# Fitting a helical minibinder to the charged face of a PepSY-like protein

How do you get a grip on a surface that is already comfortable in water? Our site lay mostly across β-strands, where glutamates mingled with lysines and arginines and nonpolar side chains were scarce. Covering a charged group means displacing some of its water, and a binder has to offer something in return.

The target was a beta-lactamase-inhibitor-like, PepSY-like protein from Bacteroidota, or possibly one domain of it.

Here is the target sequence: MKNKTLPLLAIVILAACTEKKQGTTPPEKTVEAFKTLHPKAVIEKWNDEPPIWEAKYSEGSEKGAVSFDQKNDVTETELVLSENALPNLEAIKGYITANYPKERILRCEKIVKTAGDTTYEIQITGKELIFDTAGNFIAEEPD

We began with this three-helix minibinder of 63 residues: QSLVEEAAREVEEALEALRRIDPEAYEEFRRDFLRIMRNRKASPRQKRRILEALADYIEELLA

The two are predicted to dock like this:
Amino acid sequence: MKNKTLPLLAIVILAACTEKKQGTTPPEKTVEAFKTLHPKAVIEKWNDEPPIWEAKYSEGSEKGAVSFDQKNDVTETELVLSENALPNLEAIKGYITANYPKERILRCEKIVKTAGDTTYEIQITGKELIFDTAGNFIAEEPD
Amino acid sequence: QSLVEEAAREVEEALEALRRIDPEAYEEFRRDFLRIMRNRKASPRQKRRILEALADYIEELLA
């Protein structure tokens, strides 16, 4: 069975002189949007990943990130978790032990996408492993 | 200057700090770092994220 979904090229026709800028410093409104969400957090770094701005932050022991689109709306949030805070930890560790027995878990994150599902991403030394809220393996980044 | 290059520099700085404290861990993580950098199939975003995670992991060991 073939997938009938046509590739959509969302190429916006832009005049060269009106091209959107995404430099090393985020717009003031993007910084303000972040501070509204996390008024006490420390912004550790801004990552310019067009067409988004990602703020990496800390607040006490909490570490995370918030991604904004060009309209300063949140598209994604990330929260660093300890391994023991993962849902269905035994299933997730079982998958990793079986398929990546020599890999080290570097980071566990809860990923909430505004227009999508919540997932849990486990960073091992070579790739990201993605699990759903039930602890089922969904995907890994391409090899 | 790319985000991957910035993240790689963070790992290199963490590795240098680790070398004097724990040479065995230094060699292990140096090999991990090289493996990440040699991964031709990882996207730039994926490399950045893994490198940032590695740097943070090493920095927690130093804390």

Every structure and outcome here reflects a computed view of the interface, with nothing measured at the bench. A script chose the substitutions, and each design was built from the running best and then compared with it.

## 1. E52I/D56E

For the E52I/D56E variant, the interface with the target was predicted to be weaker. Both substitutions sat in helix 3 of the binder, one making an acidic position hydrophobic and the other lengthening an acid. Neither this design nor its parent could be placed reliably on the target, so we had no contacts to explain the difference. The starting design remained the running best.

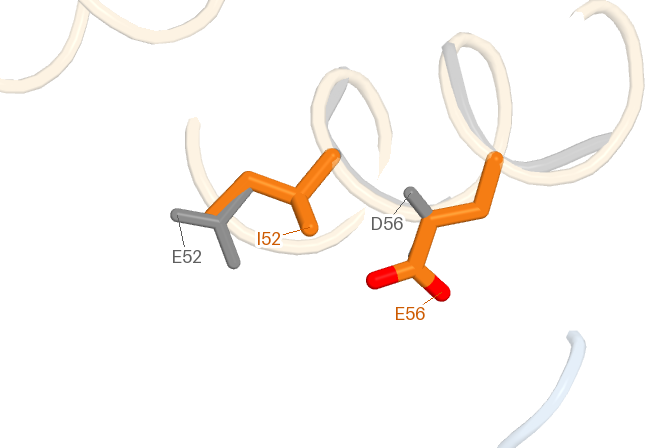
E52I/D56E, with the old binder laid onto the new pose, old side chains in gray and new ones in orange; target residues, blue in the close-ups, are too distant to be drawn here. Each close-up shows one of several predicted models, with close polar atoms joined by dashes; the description keeps to bonds found in a majority of the models.

## 2. R9E/F29L

R9E/F29L probably improved binding, according to the prediction, and gave us a new running best. The binder now had a well-defined position on the target. Its L29, in helix 2, rested against target R104, while its E9, in helix 1, found no lasting partner. Leucine may have fitted the arginine's hydrocarbon stem better than phenylalanine did, or the shift in overall charge may have helped. We could not separate the two.

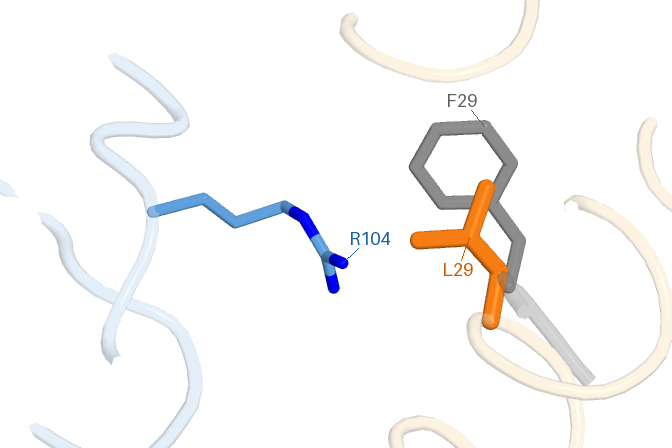
The binder's F29L substitution, with target R104.

## 3. R48K/R49K

The R48K/R49K variant of the binder lost predicted affinity and was set aside. In helix 3, binder R48 had formed salt bridges with target E49 and E54, and binder R49 with target E78, E109, E121 and E128. Lysines preserved the charge, yet the binder's placement became uncertain. I would infer that at least one position needed arginine's longer reach or its flat guanidinium group, which can hydrogen-bond to several carboxylates at once.

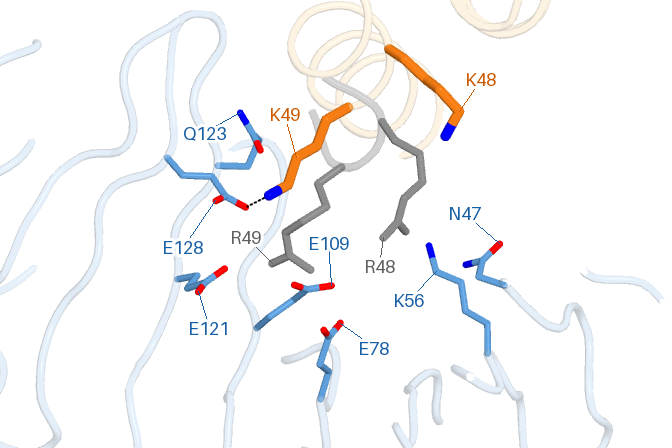
The binder's R48K/R49K substitutions, with target N47, K56, E78, E109, E121, Q123 and E128.

## 4. E13A/E60D

With E13A/E60D, the modelled interface bound better, and we carried both substitutions forward. Binder position 13, in helix 1, had no stable target contact before or after, and D60, near the end of helix 3, only began to graze target K63. The clearer changes were elsewhere: binder R35 and I36 settled against target T125, and binder Q46 against target P142. Perhaps the helices sat a little differently, but the local contacts did not tell us why.

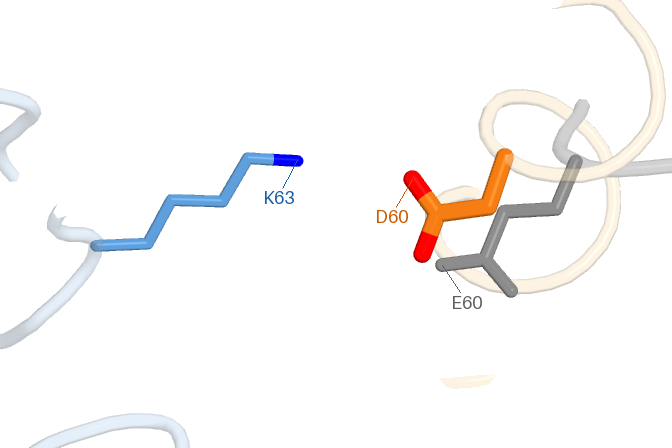
The binder's E60D substitution, with target K63.

## 5. R48L/Y57W

R48L/Y57W was predicted to impair binding severely, and we kept neither substitution. Binder R48 had leaned on target N47 while pairing with target E49 and E54. Farther along helix 3, binder Y57 had lain against target R104 and L106. Afterward, no dependable binding arrangement emerged. Leucine offers acids no countercharge, and tryptophan needs more room than tyrosine, so either could have been responsible.

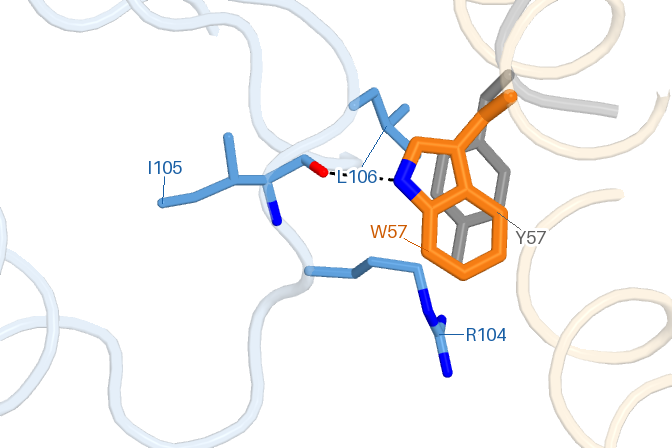
The binder's Y57W substitution, with target R104, I105 and L106.

## 6. R48D

The R48D variant lost affinity in the prediction, leaving the running best unchanged. Here we saw binder position 48 on its own. Aspartate kept none of the arginine's contacts with target N47, E49 and E54. The binder also shifted, and its L3, R45 and Q46 lost their packing against target N47, E49 and P142, respectively. The likely trouble was a short, negative side chain where the target's acids had been meeting a long, positive one.

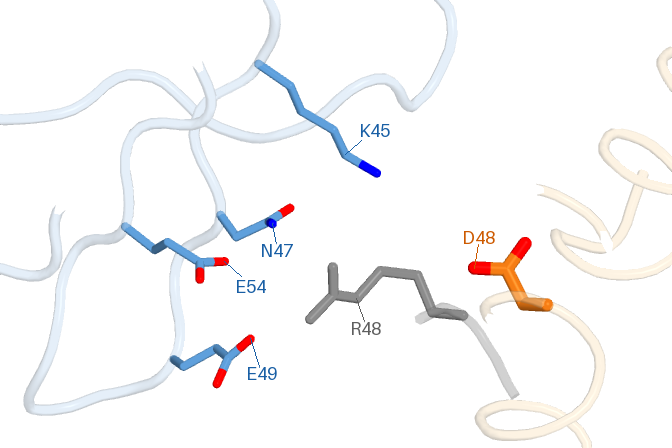
The binder's R48D substitution, with target K45, N47, E49 and E54.

## 7. S43H/R48E

For S43H/R48E, the computed interface bound worse, and the design was dropped. In a binder loop, S43 had just brushed target P142, whereas histidine held no regular contact. Binder E48 did find a salt bridge, with target K45, but gave up the arginine's partners. Again the binder moved, losing the packing of its L3 and R45 and the bridge from its R49 to target E121. That fitted a preference for arginine at 48, though the histidine may have contributed.

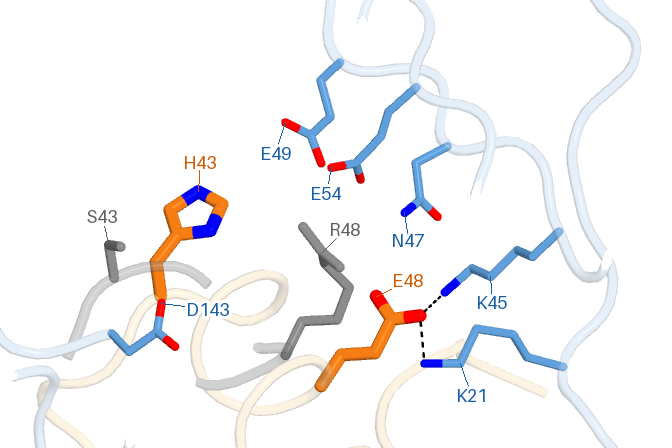
The binder's S43H/R48E substitutions, with target K21, K45, N47, E49, E54 and D143.

## 8. Q46L/R49Y

Q46L/R49Y was expected to weaken binding greatly and was not carried forward. Early in helix 3, binder Q46 had hydrogen-bonded to the backbone of target E141 and rested against that residue and P142. Binder R49 had engaged its cluster of glutamates and made a backbone hydrogen bond with target R107, despite their like charges. The variant had no convincing placement. A neutral ring seemed a poor match for so many acids, but this design alone could not assign the blame.

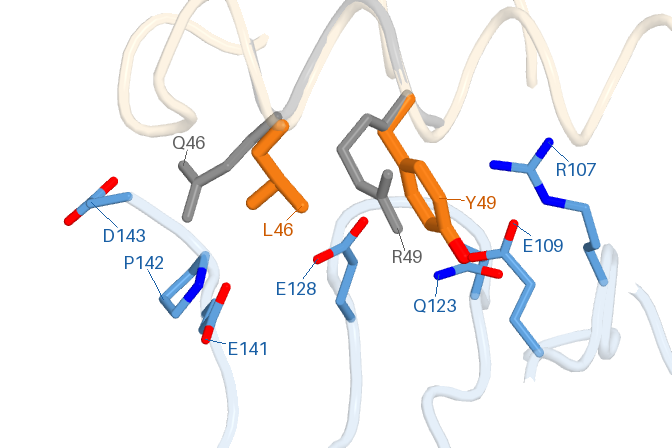
Q46L/R49Y, with the variant laid onto the earlier design's pose, beside target R107, E109, Q123, E128, E141, P142 and D143.

## 9. E10K

The E10K variant gave up predicted affinity, so the running best stood. Binder E10, in helix 1, had only skimmed target K45, and lysine made no persistent contact. Binder E52 also stopped packing against target K56. Because charges act at a distance, reversing one near a target lysine could plausibly have cost something even without a close contact.

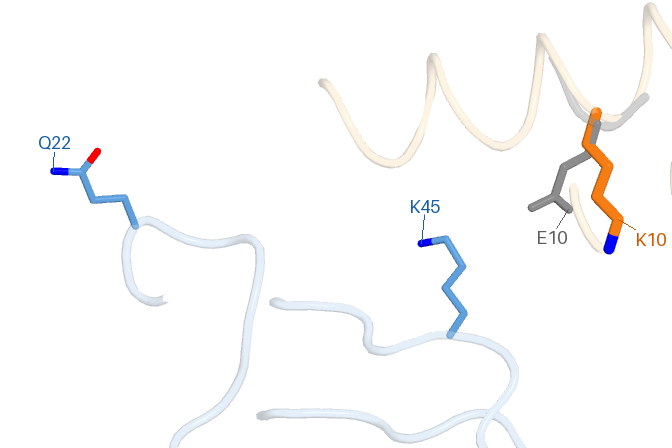
The binder's E10K substitution, with target Q22 and K45.

## 10. Q46L

For Q46L alone, the interface was predicted to bind far better, and this design became the running best. Binder position 46 surrendered its hydrogen bond and its contact with target P142, and the leucine nestled against target E128 and E141. Binder K41 now met target P142 and binder D56 paired with target K63, while binder I50 left target G126.

Why would leucine suit glutamates? Their charged tips sit on short hydrocarbon stems, which it may have covered well. The result also pointed back to R49Y as the damaging substitution in design 8.

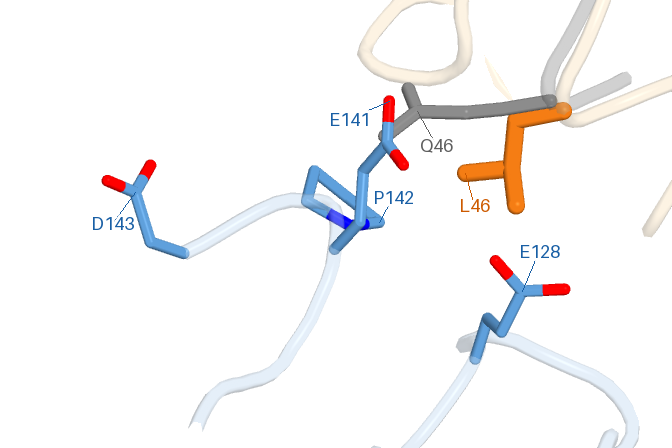
The binder's Q46L substitution, with target E128, E141, P142 and D143.

## 11. R35M/L54Y

R35M/L54Y probably impaired binding a great deal, going by the prediction, and was discarded. Binder R35, in helix 2, had bridged to target E103 and lain along target T125. Binder L54, in helix 3, had made a hydrophobic contact with target L106. With both replaced, the binder had no clear seat. Methionine removed a charge and tyrosine may have crowded a snug fit, but their shares of the loss remained unknown.

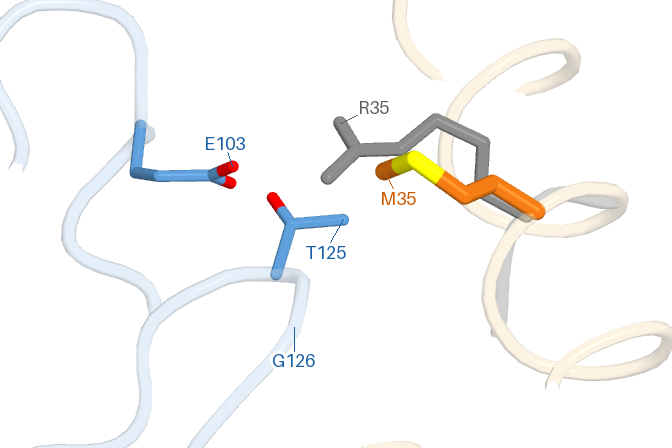
R35M, with the variant laid onto the earlier design's pose, beside target E103, T125 and G126.

## 12. A7S/A53S

The A7S/A53S variant lost modelled affinity and was not kept. Binder position 7, in helix 1, stayed at the fringe of target K45. In helix 3, binder A53 had tucked against target R107 and Q123, and serine added hydrogen bonds to both. Binder I50 regained target G126, but binder E6 lost its hold on target K45, and binder R49 its backbone hydrogen bond with target R107. The new bonds may not have repaid the cost of taking a hydroxyl out of water, and either serine could have loosened its helix.

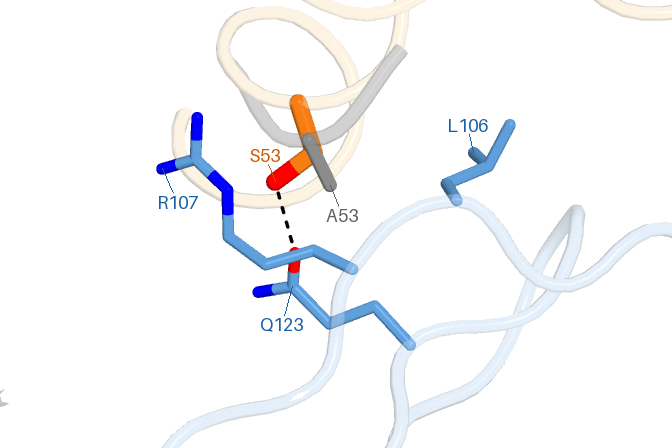
The binder's A53S substitution, with target L106, R107 and Q123.

## 13. E59Q

With E59Q, the predicted interface bound about as well as before, and the running best kept its glutamate. Binder E59, late in helix 3, had formed a salt bridge with target K63, which neutral glutamine scarcely reached. That bridge was apparently worth little, as is common for ion pairs exposed to water.

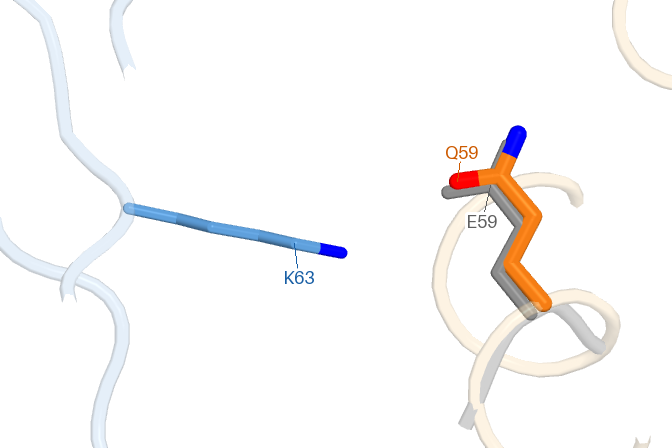
The binder's E59Q substitution, with target K63.

## 14. Q1M/E28R

Q1M/E28R was computed to impair binding sharply, and we left it behind. The binder's first residue had no consistent target contact in either form. Its E28, in helix 2, had paired with target R104, and the substitution brought two positive charges together there. Some packing appeared elsewhere, but binder K41 lost target P142 and binder E52 lost its bridge to target K45. Repulsion at position 28 was the natural explanation, although that substitution was not tested alone.

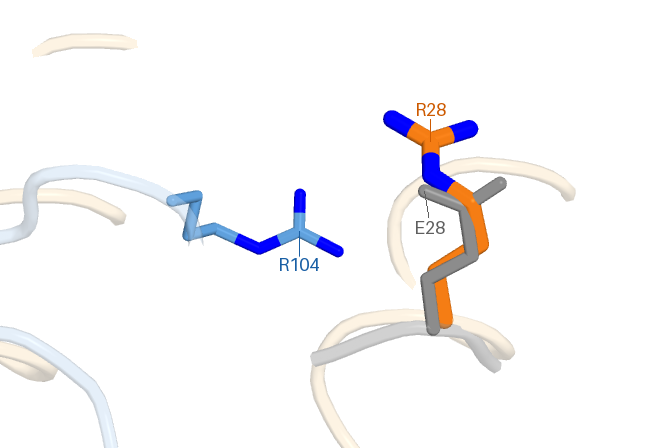
The binder's E28R substitution, with target R104.

## 15. D56Y

The D56Y variant roughly kept its predicted affinity and did not displace the running best. Binder D56, in helix 3, had formed salt bridges with target K63 and R107. Tyrosine instead lay against those residues and target V80. Meanwhile, binder A53 picked up target L106, and binder E52 lost its bridge to target K45. New packing seemed to balance lost charge pairing, suggesting that this position could accept quite different chemistry.

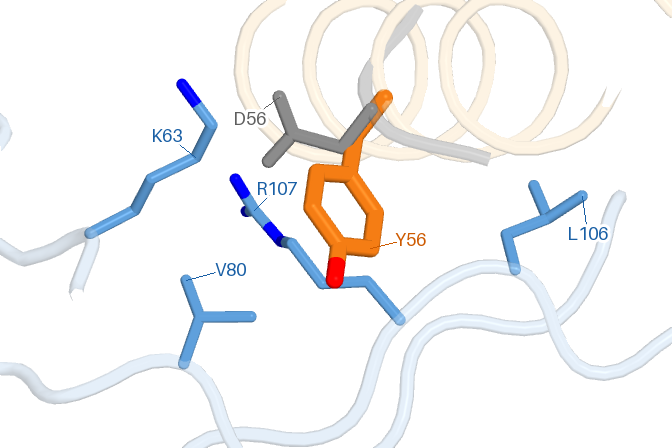
The binder's D56Y substitution, with target K63, V80, L106 and R107.

## 16. L46R/E52Q

For L46R/E52Q, the modelled interface bound far worse, and neither helix 3 substitution was retained. Binder R46 looked attractive, keeping leucine's packing against target E128 and E141 and adding salt bridges to both. Binder position 52, however, exchanged bridges with target K45 and K56 for a hydrogen bond to target N47. Binder D56 switched from target K63 to K56, and binder E6 lost packing against target K45. The cost may have come from neutralizing position 52, from desolvating arginine at 46, or from both.

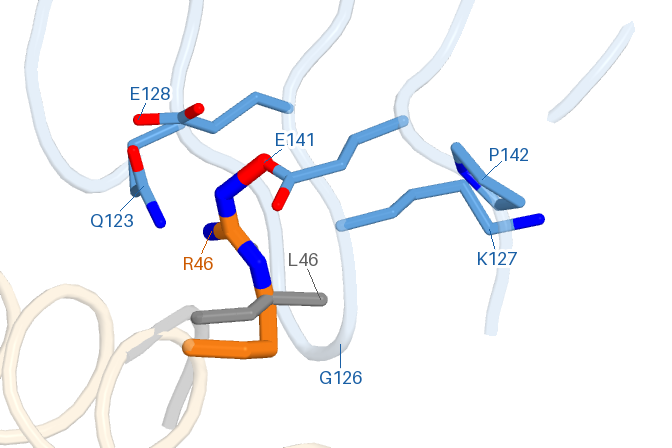
The binder's L46R substitution, with target Q123, G126, K127, E128, E141 and P142.

## 17. I36H

I36H was predicted to damage binding heavily, and the running best stayed in place. Binder I36, in helix 2, had pressed against target T125. With histidine there, the whole binder could no longer be positioned with confidence. Threonine has a methyl group that a branched hydrocarbon can cover, and a flat, polar ring presumably fitted that spot poorly.

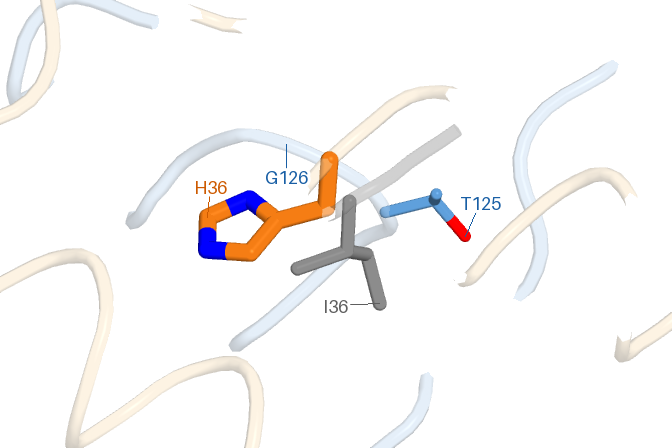
The binder's I36H substitution, with target T125 and G126.

## 18. Y57N

The Y57N variant suffered a large loss of computed affinity and was passed over. The binder's tyrosine, in helix 3, had spanned target R104 and L106. Asparagine still touched L106 and even hydrogen-bonded to its backbone, but no longer reached R104. Binder L29 also came off target R104, and binder A53 traded target Q123 for L106. The ring's broad surface was probably worth more here than a new hydrogen bond.

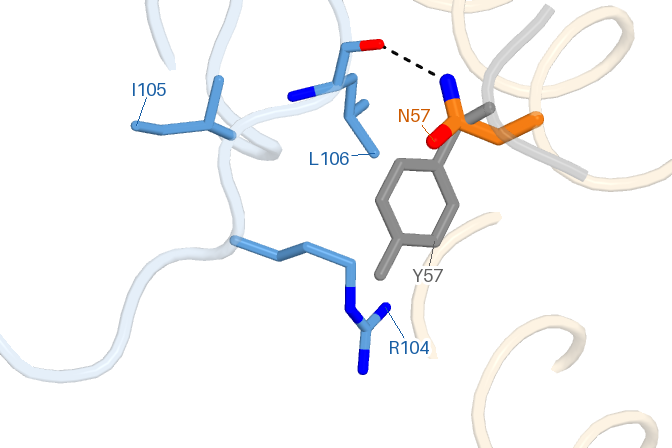
The binder's Y57N substitution, with target R104, I105 and L106.

## 19. E59R

For the E59R variant, the interface was expected to be far weaker, and the substitution was rejected. Arginine at this helix 3 position found no steady partner, and target K63 lost its salt bridges with both binder position 59 and binder D56. Recall that glutamine had been tolerated here. The harm therefore seemed to come from introducing a positive charge near the target's lysine, more than from removing the acid.

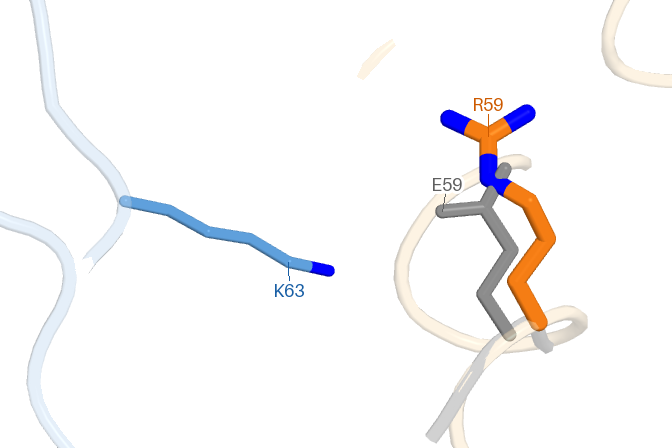
The binder's E59R substitution, with target K63.

## What this target asked of a binder

The best design overall was design 10, which carried R9E/E13A/F29L/Q46L/E60D and was predicted to bind far better than the starting design, with a well-defined interface.

Here is its sequence: QSLVEEAAEEVEAALEALRRIDPEAYEELRRDFLRIMRNRKASPRLKRRILEALADYIEDLLA

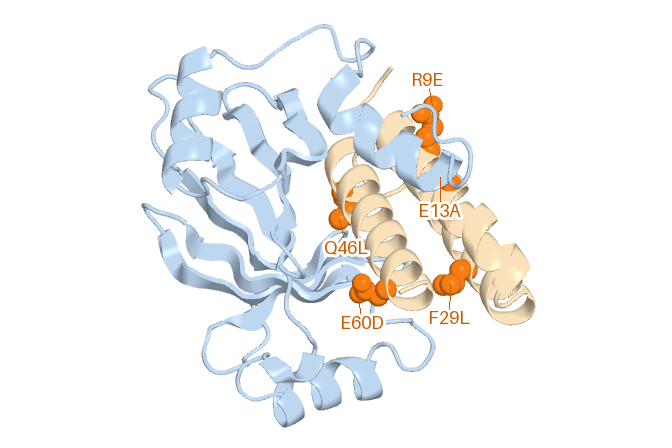
The whole final complex, with the target in pale blue, the binder in pale orange and the side chains that differ from the start as orange spheres.

The predictions favored a binder whose helix 3 matched the target's charges patch by patch. Binder R48 faced target E49 and E54, and binder R49 reached target E78, E109, E121 and E128. Every design that replaced either arginine fared worse, even with lysines. Opposite the basic patches, the favored design carried acids: binder E28 and D32 at target R104, binder E6 and E52 at target K45, and E52 also at target K56. None of those acids was tested alone.

The predictions also favored well-fitted packing among the charges. The clearest cases were the binder's leucine at 46 against target E128 and E141, its isoleucine at 36 against target T125, and its tyrosine at 57 across target R104 and L106. Evidence for binder L29, R35, A53 and L54 came only from paired substitutions. There was more freedom at binder position 56, which accepted tyrosine, and at 59, which accepted glutamine.

What they disfavored was positive charge near the target's basic residues, at binder positions 10, 59 and probably 28, an acid at 48, and polar replacements for the binder's packing residues. On this surface, an added hydrogen bond or salt bridge did not by itself promise better predicted binding, so I would weigh each one against the contacts it displaced.